# An antibody interface on an adenylation domain-containing protein

The target is an amino acid adenylation domain-containing protein from Actinomycetes, and the sequence here may be just one domain of it. The site spans helices and loops, with acidic side chains, hydrophobic ones, and stretches rich in alanine and glycine.

Target sequence: MTPVEERIAALWREVLGPDLASGTVIGVEDDFFTLGGTSMQAMALVQRLREEFGVAVGLSALLADATPGGIGAAVTAAGGALRS

The binder is an antibody Fv, with heavy and light variable domains, and it starts as: VH: EVQLLESGGGLVQPGGSLRLSCAASGFTFSDVRMSWVRQAPGKGLEWVSSIRSDGGSIYYADSVKGRFTISRDNSKNTLYLQMNSLRAEDTAVYYCARGYPPYEDDELSDIVWGQGTTVTVSS VL: QAVLTQPASLSASPGASASLTCTLRSGIGVASNLIYWYQQKPGSPPQYLLRYVSDSLKQQGSGVPSRFSGSKDASANAGILLISGLQSEDEADYYCMIKHDRGKVFGGGTKLTVL

Computed backbone of the complex, before any changes:
């Protein structure tokens, strides 16, 4: 995983919180909704992405590909890749 | 206009090999996940394999693991499926399918399917 | 135990509504899963219809009429494709799909007949 993807996976653990089993490793292809993410948690994740990367990656990106890899690509396309 | 065009299907004996190609146009091929999905005659859809936009993650259905190899050439906008050790149950129409670009909005974020190419595995 | 189960066939009259179910295997909850729906007419490739998590998180395919909609029945652990105002051109095979075990799994499909 790239540094951006690793940070996104960490956000996923933070947003999913206690709903995620302790010690669960989130990979580049692990889908947010398959891991038990709700619509409310998806909205929280969008807010965290804006805070962390300074880009407007929204709910439509999650509908497109709700994985750290997919969201990492959306962040990069929106200009967030300036940190990598 | 988005287009996917499969080729390379044909008649092959059990144990033989075929290589399928899917030529893509009308979008940035290197930005999207690609998949192969097949449909046996008179049967439903079965996912075969997927490959990430950069080739970094590759997954296979259990029914084809060890026999099929998905690959892509982003410089040629082409998706491939190398099929080895073919069996009668691999007889199907094979479709390539485009995933969503992660940065496109809902109006442009459709899954697009090719026309399909037919593989027949028969003695 | 199939991951997704769809009834093999369903019939309904023109102008009526059809409710096509996609039941998830025990242990896979419908509430969080993103469910994709496809239509396939004879001799043609499948066409994407819509994807659905909730009423606030869904997407209709381009050019797909609004009479096609998604929902879920939590008590049945099922996704639902609702087709209202049925027309003869809605006669087709319908498939649901979810991501599962880092792959994709389709249901067996439902043949909808409009009589």
């Amino acid at each position: 995983m790239t540094p951006v993807e690793e940070r996104i996976a960490a956000l996923w653990r933070e947003v999913l919180g206690p709903d995620l089993a302790s010690g669960t490793v989130i990979g580049v292809e692990d889908d947010f909704f398959t891991l038990g993410g709700t619509s409310m948690q998806a909205m929280a994740l969008v807010q965290r992405l804006r805070e962390e990367f300074g880009v407007a990656v929204g709910l439509s990106a999650l509908l497109a590909d709700a994985t750290p890899g997919g969201i990492g690509a959306a962040v990069t396309a929106a200009g967030g890749a300036l940190r990598s | 206009e988005v287009q996917l065009l499969e080729s390379g299907g044909g008649l092959v004996q059990p144990g033989g090999s075929l290589r399928l190609s899917c030529a893509a146009s009308g979008f940035t091929f290197s930005d999207v996940r690609m998949s192969w999905v097949r449909q046996a005659p008179g049967k439903g859809l079965e996912w075969v394999s997927s490959i990430r936009s950069d080739g970094g993650s590759i997954y296979y259905a259990d029914s084809v693991k060890g026999r099929f190899t998905i690959s892509r050439d982003n410089s040629k906008n082409t998706l491939y499926l190398q099929m080895n050790s073919l069996r009668a149950e691999d007889t199907a129409v094979y479709y390539c399918a485009r995933g969503y670009p992660p940065y496109e909005d809902d109006e442009l974020s459709d899954i697009v399917w090719g026309q399909g190419t037919t593989v027949t595995v028969s003695s | 135990q199939a991951v997704l189960t769809q009834p093999a066939s369903l019939s309904a009259s023109p102008g009526a509504s059809a409710s096509l179910t996609c039941t998830l295997r025990s242990g896979i909850g419908v509430a969080s899963n993103l469910i994709y729906w496809y239509q396939q007419k004879p001799g043609s490739p499948p066409q994407y219809l819509l994807r659905y998590v909730s009423d606030s998180l869904k997407q209709q395919g381009s050019g797909v009429p609004s009479r096609f909609s998604g929902s879920k029945d939590a008590s049945a652990n099922a996704g639902i494709l609702l087709i209202s105002g049925l027309q003869s051109e809605d006669e087709a095979d319908y498939y649901c799909m979810i991501k599962h075990d880092r792959g994709k799994v389709f249901g067996g499909g439902t043949k909808l007949t409009v009589l």

No experimental measurements are involved: all structures and binding effects are computed predictions. Numbering runs sequentially along each chain and follows no antibody scheme. Each round is compared with the current lead, which at first is the starting design.

## Heavy CDR-H2

Round 1. Is heavy R52K predicted to improve on the current lead?

Prediction: No, it is a step backward. Heavy Arg52 forms a salt bridge with target Glu5, while the lysine variant cannot be placed reliably on the target. Lysine keeps the positive charge, so arginine's longer reach or broader hydrogen-bonding group probably matters. The arginine stays.

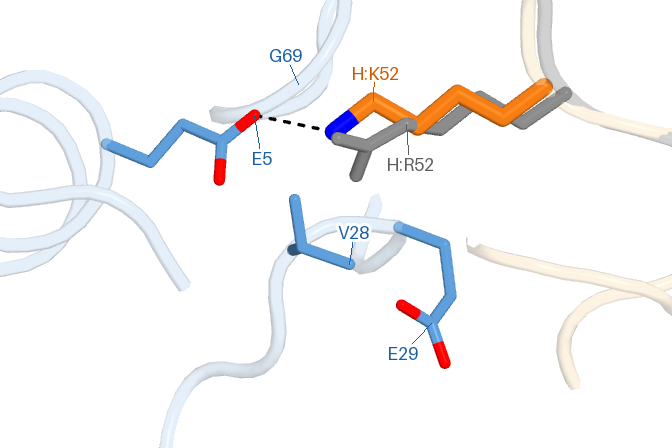
Heavy R52K, with the old side chain in gray, the new one in orange, and target Glu5, Val28, Glu29 and Gly69 in blue. Dashes in these pictures mark polar contacts in a single prediction; only those that persist from model to model count as bonds in the text.

## The light chain around target Leu63

Round 2. Is the expected effect of light K58V on affinity enhancing, neutral or detrimental?

Prediction: Detrimental. Light Lys58, in CDR-L2, only grazes target Leu63, yet with valine no dependable binding arrangement emerges. So slight a contact does not explain the loss. The swap is dropped.

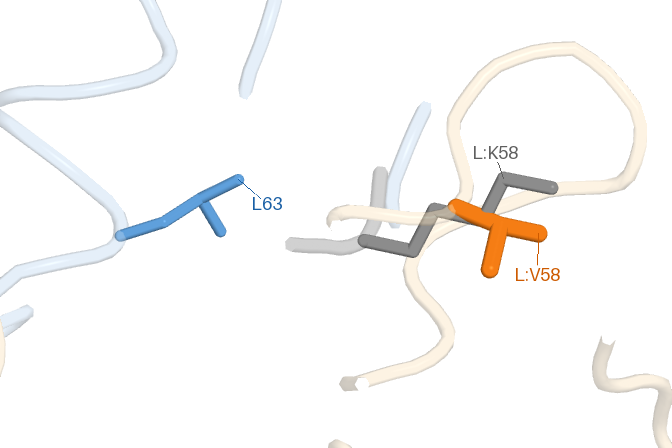
Light K58V, shown with target Leu63.

Round 3. Going by predicted binding, would I regret ordering light L34N?

Prediction: Probably; modelled binding gets worse. Light Leu34, in CDR-L1, rests against target Leu63, and the asparagine variant's position on the target is uncertain. Asparagine is similar in size but polar, so it likely makes a poor partner for a hydrophobic side chain. The leucine stays.

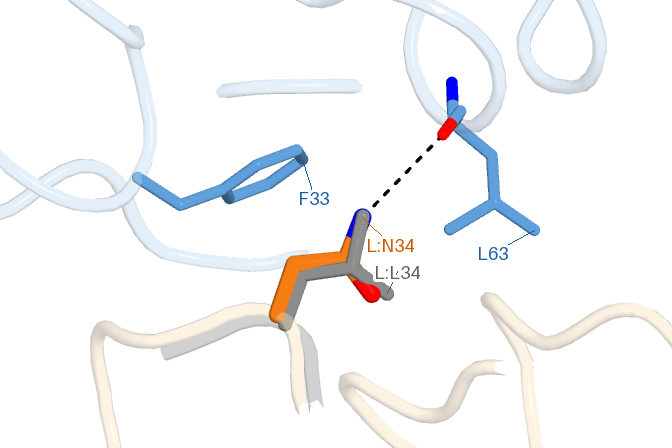
Light L34N, shown with target Phe33 and Leu63.

## The heavy chain at target Ala64 and Asp65

Round 4. Would heavy Y100P be predicted to improve on the current lead?

Prediction: Yes, by a large margin. Heavy Tyr100, in CDR-H3, lies against target Ala64, and proline does the same, so the contacts alone do not account for the gain. Proline is compact and restricts the backbone, which may hold the loop in a shape that suits this surface. The variant becomes the current lead.

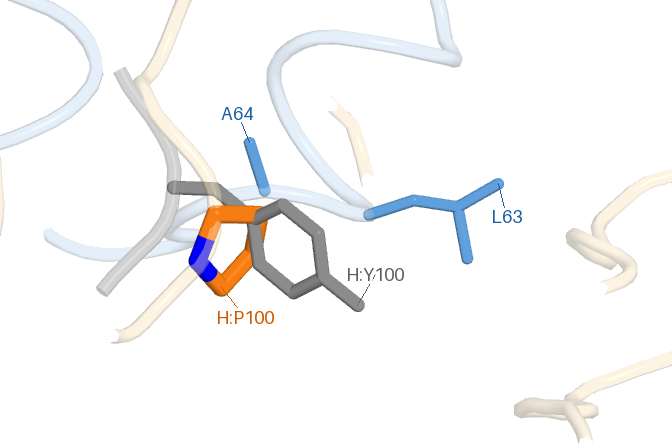
Heavy Y100P, shown with target Leu63 and Ala64.

Round 5. How should the computed effect of heavy R33Q on affinity be classed: enhancing, neutral or detrimental?

Prediction: Detrimental. Heavy Arg33, in CDR-H1, forms salt bridges with target Glu29 and Asp65, whereas neutral glutamine makes no lasting contact. Elsewhere, heavy Glu104 gains a hydrogen bond to the backbone of target Gly58, light Arg102 gains a salt bridge to target Glu29, and light Lys99 stops packing against target Asp31. The gains apparently do not make up for disengaging heavy position 33, and the swap is dropped.

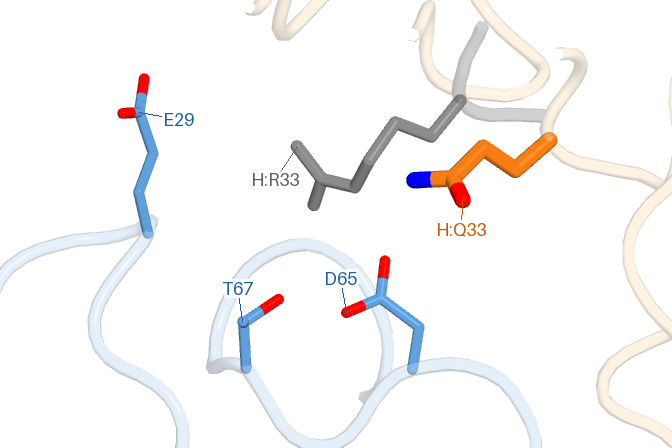
Heavy R33Q, shown with target Glu29, Asp65 and Thr67.

## The light chain around target Phe33

Round 6. Is light L57I a swap I would regret, as far as modelled binding goes?

Prediction: Probably; binding is expected to weaken. Light Leu57, in CDR-L2, nestles among target Phe33, Ser39, Leu59 and Leu63. Isoleucine loses Phe33 while keeping the others. It is also hydrophobic but branches nearer the backbone, which suggests that this patch is sensitive to shape. The current lead stands.

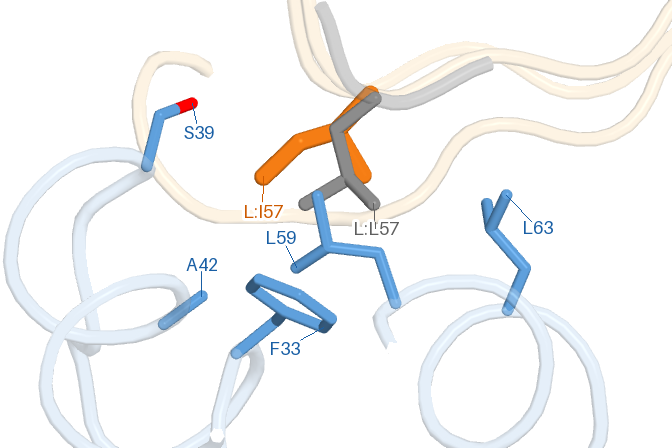
Light L57I, shown with target Phe33, Ser39, Ala42, Leu59 and Leu63.

Round 7. Is the light S32I variant predicted to be better than the current lead?

Prediction: No, it is a large step backward. Light Ser32, in CDR-L1, hydrogen-bonds to the backbone of target Phe33 and sits against target Gly36. With isoleucine, the complex has no reliable geometry. Its side chain cannot form that hydrogen bond and is probably too bulky to lie so near the target's backbone. The serine stays.

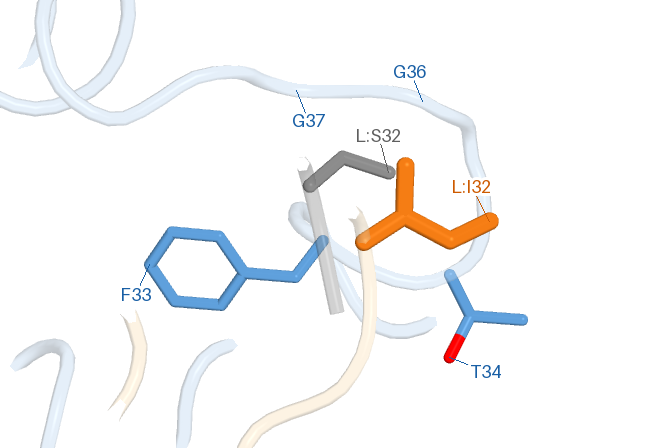
Light S32I, shown with target Phe33, Thr34, Gly36 and Gly37.

## Heavy CDR-H3 and light CDR-L2

Round 8. Is heavy P100F enhancing, neutral or detrimental for predicted affinity?

Prediction: Strongly detrimental. Heavy Pro100 rests on target Ala64, while the phenylalanine variant finds no convincing placement. Tyrosine also fares far worse than proline here, so a large aromatic ring, a freer backbone, or both may be at fault. The proline stays.

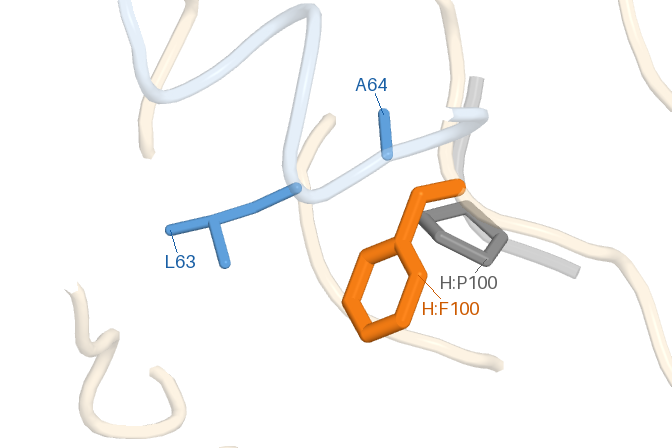
Heavy P100F, shown with target Leu63 and Ala64.

Round 9. Would the binding prediction make me regret ordering heavy P100L?

Prediction: Probably; computed binding gets far worse. Leucine touches target Ala64 just as proline does, so a hydrophobic contact seems insufficient. With tyrosine, phenylalanine and leucine all well behind, proline's small size or its hold on the backbone is the likely advantage. The swap is dropped.

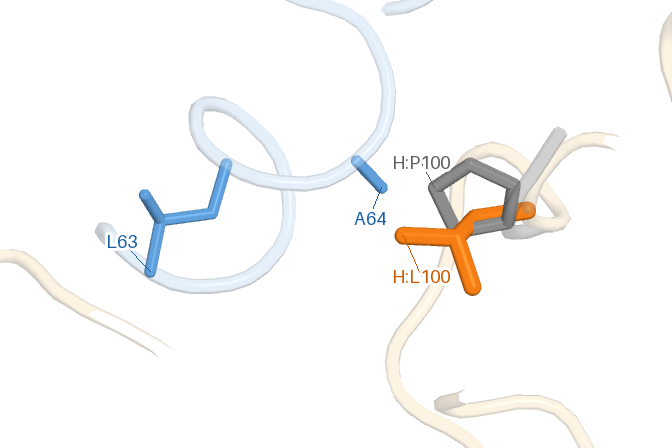
Heavy P100L, shown with target Leu63 and Ala64.

Round 10. Is heavy P102S/light S56I predicted to improve on the current lead?

Prediction: Yes, it is an improvement. In CDR-H3, heavy Pro102 leans on target Ala74, and serine instead hydrogen-bonds to the backbone of target Gly70. In CDR-L2, light Ser56 only brushes target Leu59, while isoleucine packs against target Ser39 and Met43. Heavy Arg33 also gains a hydrogen bond to target Thr67.

Both the polar contacts and the added hydrophobic packing could help, but neither swap is tested alone, so neither can take the credit. Both pass into the current lead.

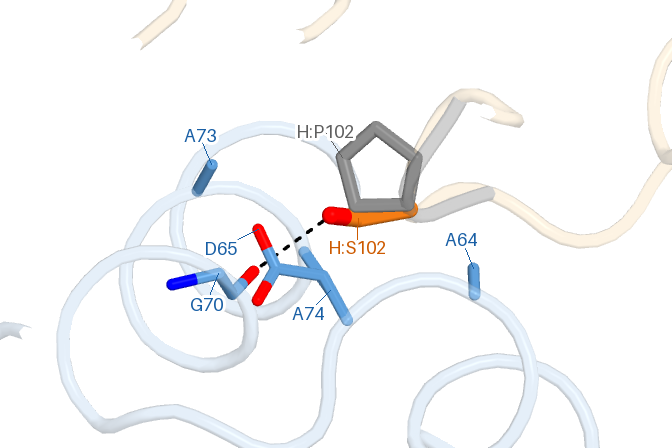
Heavy P102S, shown with target Ala64, Asp65, Gly70, Ala73 and Ala74.

## Heavy CDR-H1 and the target's acidic loops

Round 11. In this background, is the expected effect of heavy R33Q on affinity enhancing, neutral or detrimental?

Prediction: Strongly detrimental. Besides its salt bridges to target Glu29 and Asp65, heavy Arg33 now packs against Asp65 and hydrogen-bonds to Thr67. Glutamine again holds no stable contact. The penalty is larger than in round 5, perhaps because there is more to lose. The arginine stays.

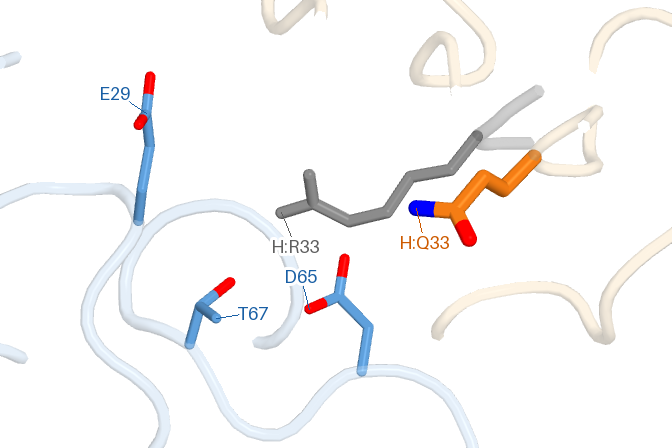
Heavy R33Q, shown with target Glu29, Asp65 and Thr67.

Round 12. Is heavy R33Y/S102R something I would regret ordering, judging by modelled binding?

Prediction: Probably; binding is expected to be far worse. Heavy Tyr33 still lies against target Asp65 but lacks the salt bridges and the bond to target Thr67. Heavy Arg102 rests on target Ala73, giving up serine's bond to the Gly70 backbone. Light Lys99 gains a salt bridge with target Asp65. The lost polar contacts plausibly outweigh that gain, though the blame cannot be divided between the swaps. Neither is kept.

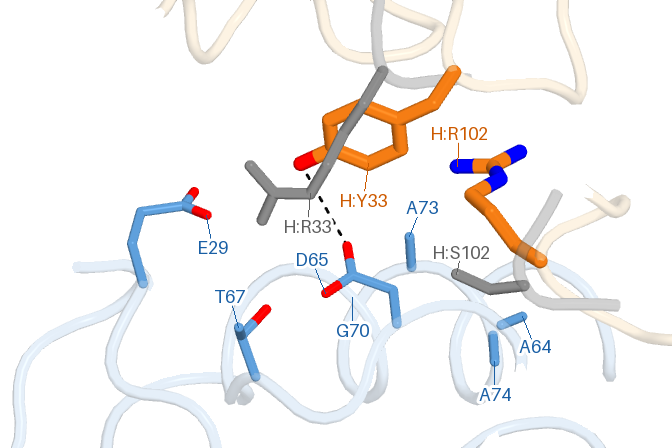
Heavy R33Y/S102R, shown with target residues including Glu29, Asp65, Thr67, Gly70 and Ala73.

Round 13. Does heavy R33N/light R102K come out ahead of the current lead in predicted binding?

Prediction: No, they are roughly equal. Heavy Asn33 replaces arginine's network with a hydrogen bond to target Asp65. In CDR-L3, light Lys102 preserves the salt bridge to target Asp30. Elsewhere, heavy Arg52 gains packing against target Gly69, heavy Ser102 a backbone-to-backbone hydrogen bond with target Ala61, and light Lys99 a salt bridge with target Asp65. Light Ile56 loses touch with target Met43.

These changes may balance out. Arginine at heavy position 33 thus appears replaceable in this combination, though the separate effects of the swaps are unknown. The current lead stands.

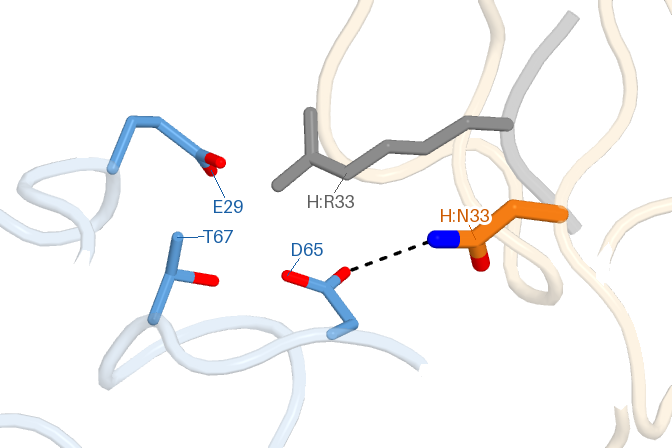
Heavy R33N, shown with target Glu29, Asp65 and Thr67.

## Heavy CDR-H2 near target Gly69 and Gly70

Round 14. Which describes the computed effect of heavy S53W on affinity: enhancing, neutral or detrimental?

Prediction: Enhancing. Heavy Ser53 has no persistent contact with the target, whereas tryptophan lies across target Asp65, Gly69 and Gly70. Glycines leave the backbone exposed, and a broad, flat ring can probably cover surface that serine cannot reach. This variant becomes the current lead.

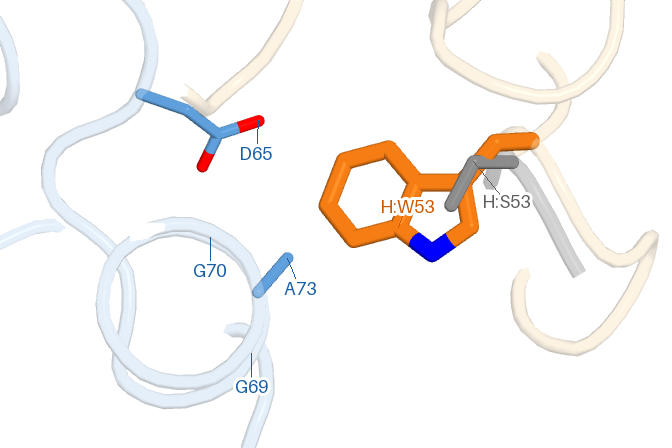
Heavy S53W, shown with target Asp65, Gly69, Gly70 and Ala73.

## Lysines of the light chain

Round 15. Would I regret light K99Y, on the evidence of predicted binding?

Prediction: Probably; modelled binding gets far worse. Light Lys99, in CDR-L3, forms a salt bridge with target Asp31, and the tyrosine variant has no trustworthy bound position. A bulky, neutral ring is likely a poor substitute for a flexible positive side chain beside this acidic loop. The lysine stays.

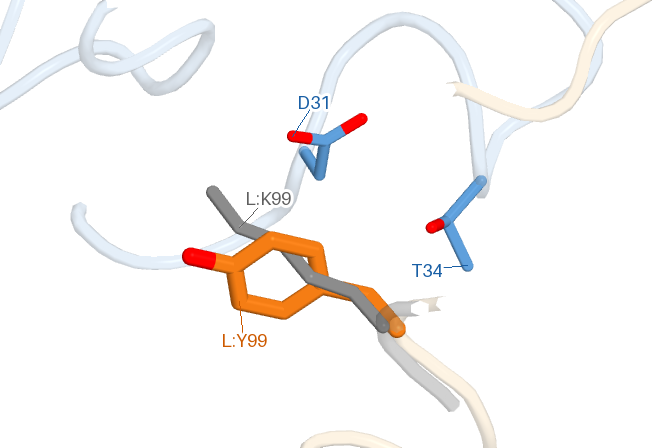
Light K99Y, shown with target Asp31 and Thr34.

Round 16. Is light K58Y expected to be enhancing, neutral or detrimental for affinity?

Prediction: Neutral. Tyrosine, like lysine, only skims target Leu63. Heavy Tyr103 gains contact with target Ala77, without a clear net benefit. Since uncharged tyrosine is tolerated, valine's setback in round 2 may reflect its branching near the backbone more than the loss of charge. The swap is not carried forward.

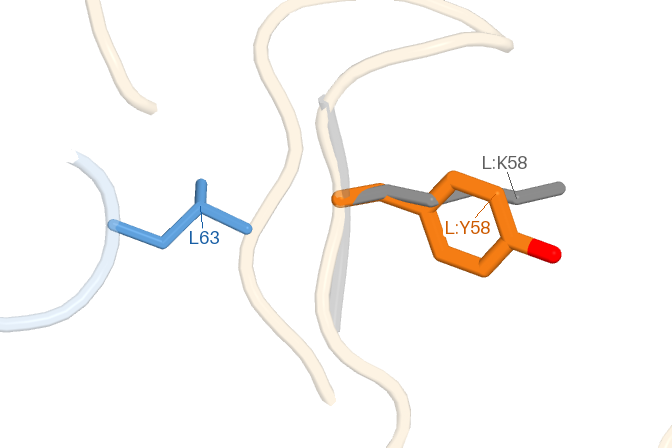
Light K58Y, shown with target Leu63.

## The whole interface

The best design overall is the lead from round 14, carrying heavy S53W/Y100P/P102S and light S56I. It is predicted to bind far better than the start, and its interface is modelled with confidence.

Final sequence: VH: EVQLLESGGGLVQPGGSLRLSCAASGFTFSDVRMSWVRQAPGKGLEWVSSIRWDGGSIYYADSVKGRFTISRDNSKNTLYLQMNSLRAEDTAVYYCARGPPSYEDDELSDIVWGQGTTVTVSS VL: QAVLTQPASLSASPGASASLTCTLRSGIGVASNLIYWYQQKPGSPPQYLLRYVSDILKQQGSGVPSRFSGSKDASANAGILLISGLQSEDEADYYCMIKHDRGKVFGGGTKLTVL

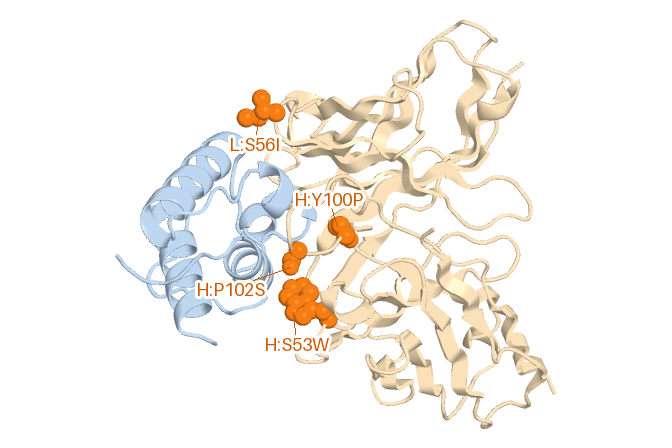
The final complex, with the target in pale blue, the binder in pale orange, and side chains that differ from the start as orange spheres.

Opposite the target's acidic loops, the predictions favor positive side chains. In the final model, heavy Arg33 pairs with target Glu29 and Asp65, heavy Arg52 with Glu29, light Lys99 with Asp31, and light Arg102 with Asp30. Heavy Asn33 together with light Lys102 is a roughly equal alternative.

Around target Phe33 and Leu63, they favor leucines at light positions 34 and 57, and a small hydrogen-bonding serine at light 32. Over the alanine- and glycine-rich surface, they favor compact proline at heavy 100 and broad tryptophan at heavy 53. Polar heavy Ser102 and hydrophobic light Ile56 are supported as a pair.

The predictions argue against aromatic residues or leucine at heavy 100, glutamine at heavy 33, heavy R33Y/S102R together, and light S32I, L34N, K58V or K99Y. Even the conservative heavy R52K and light L57I weaken predicted binding, so this target appears to need a match in shape as well as in charge and hydrophobicity.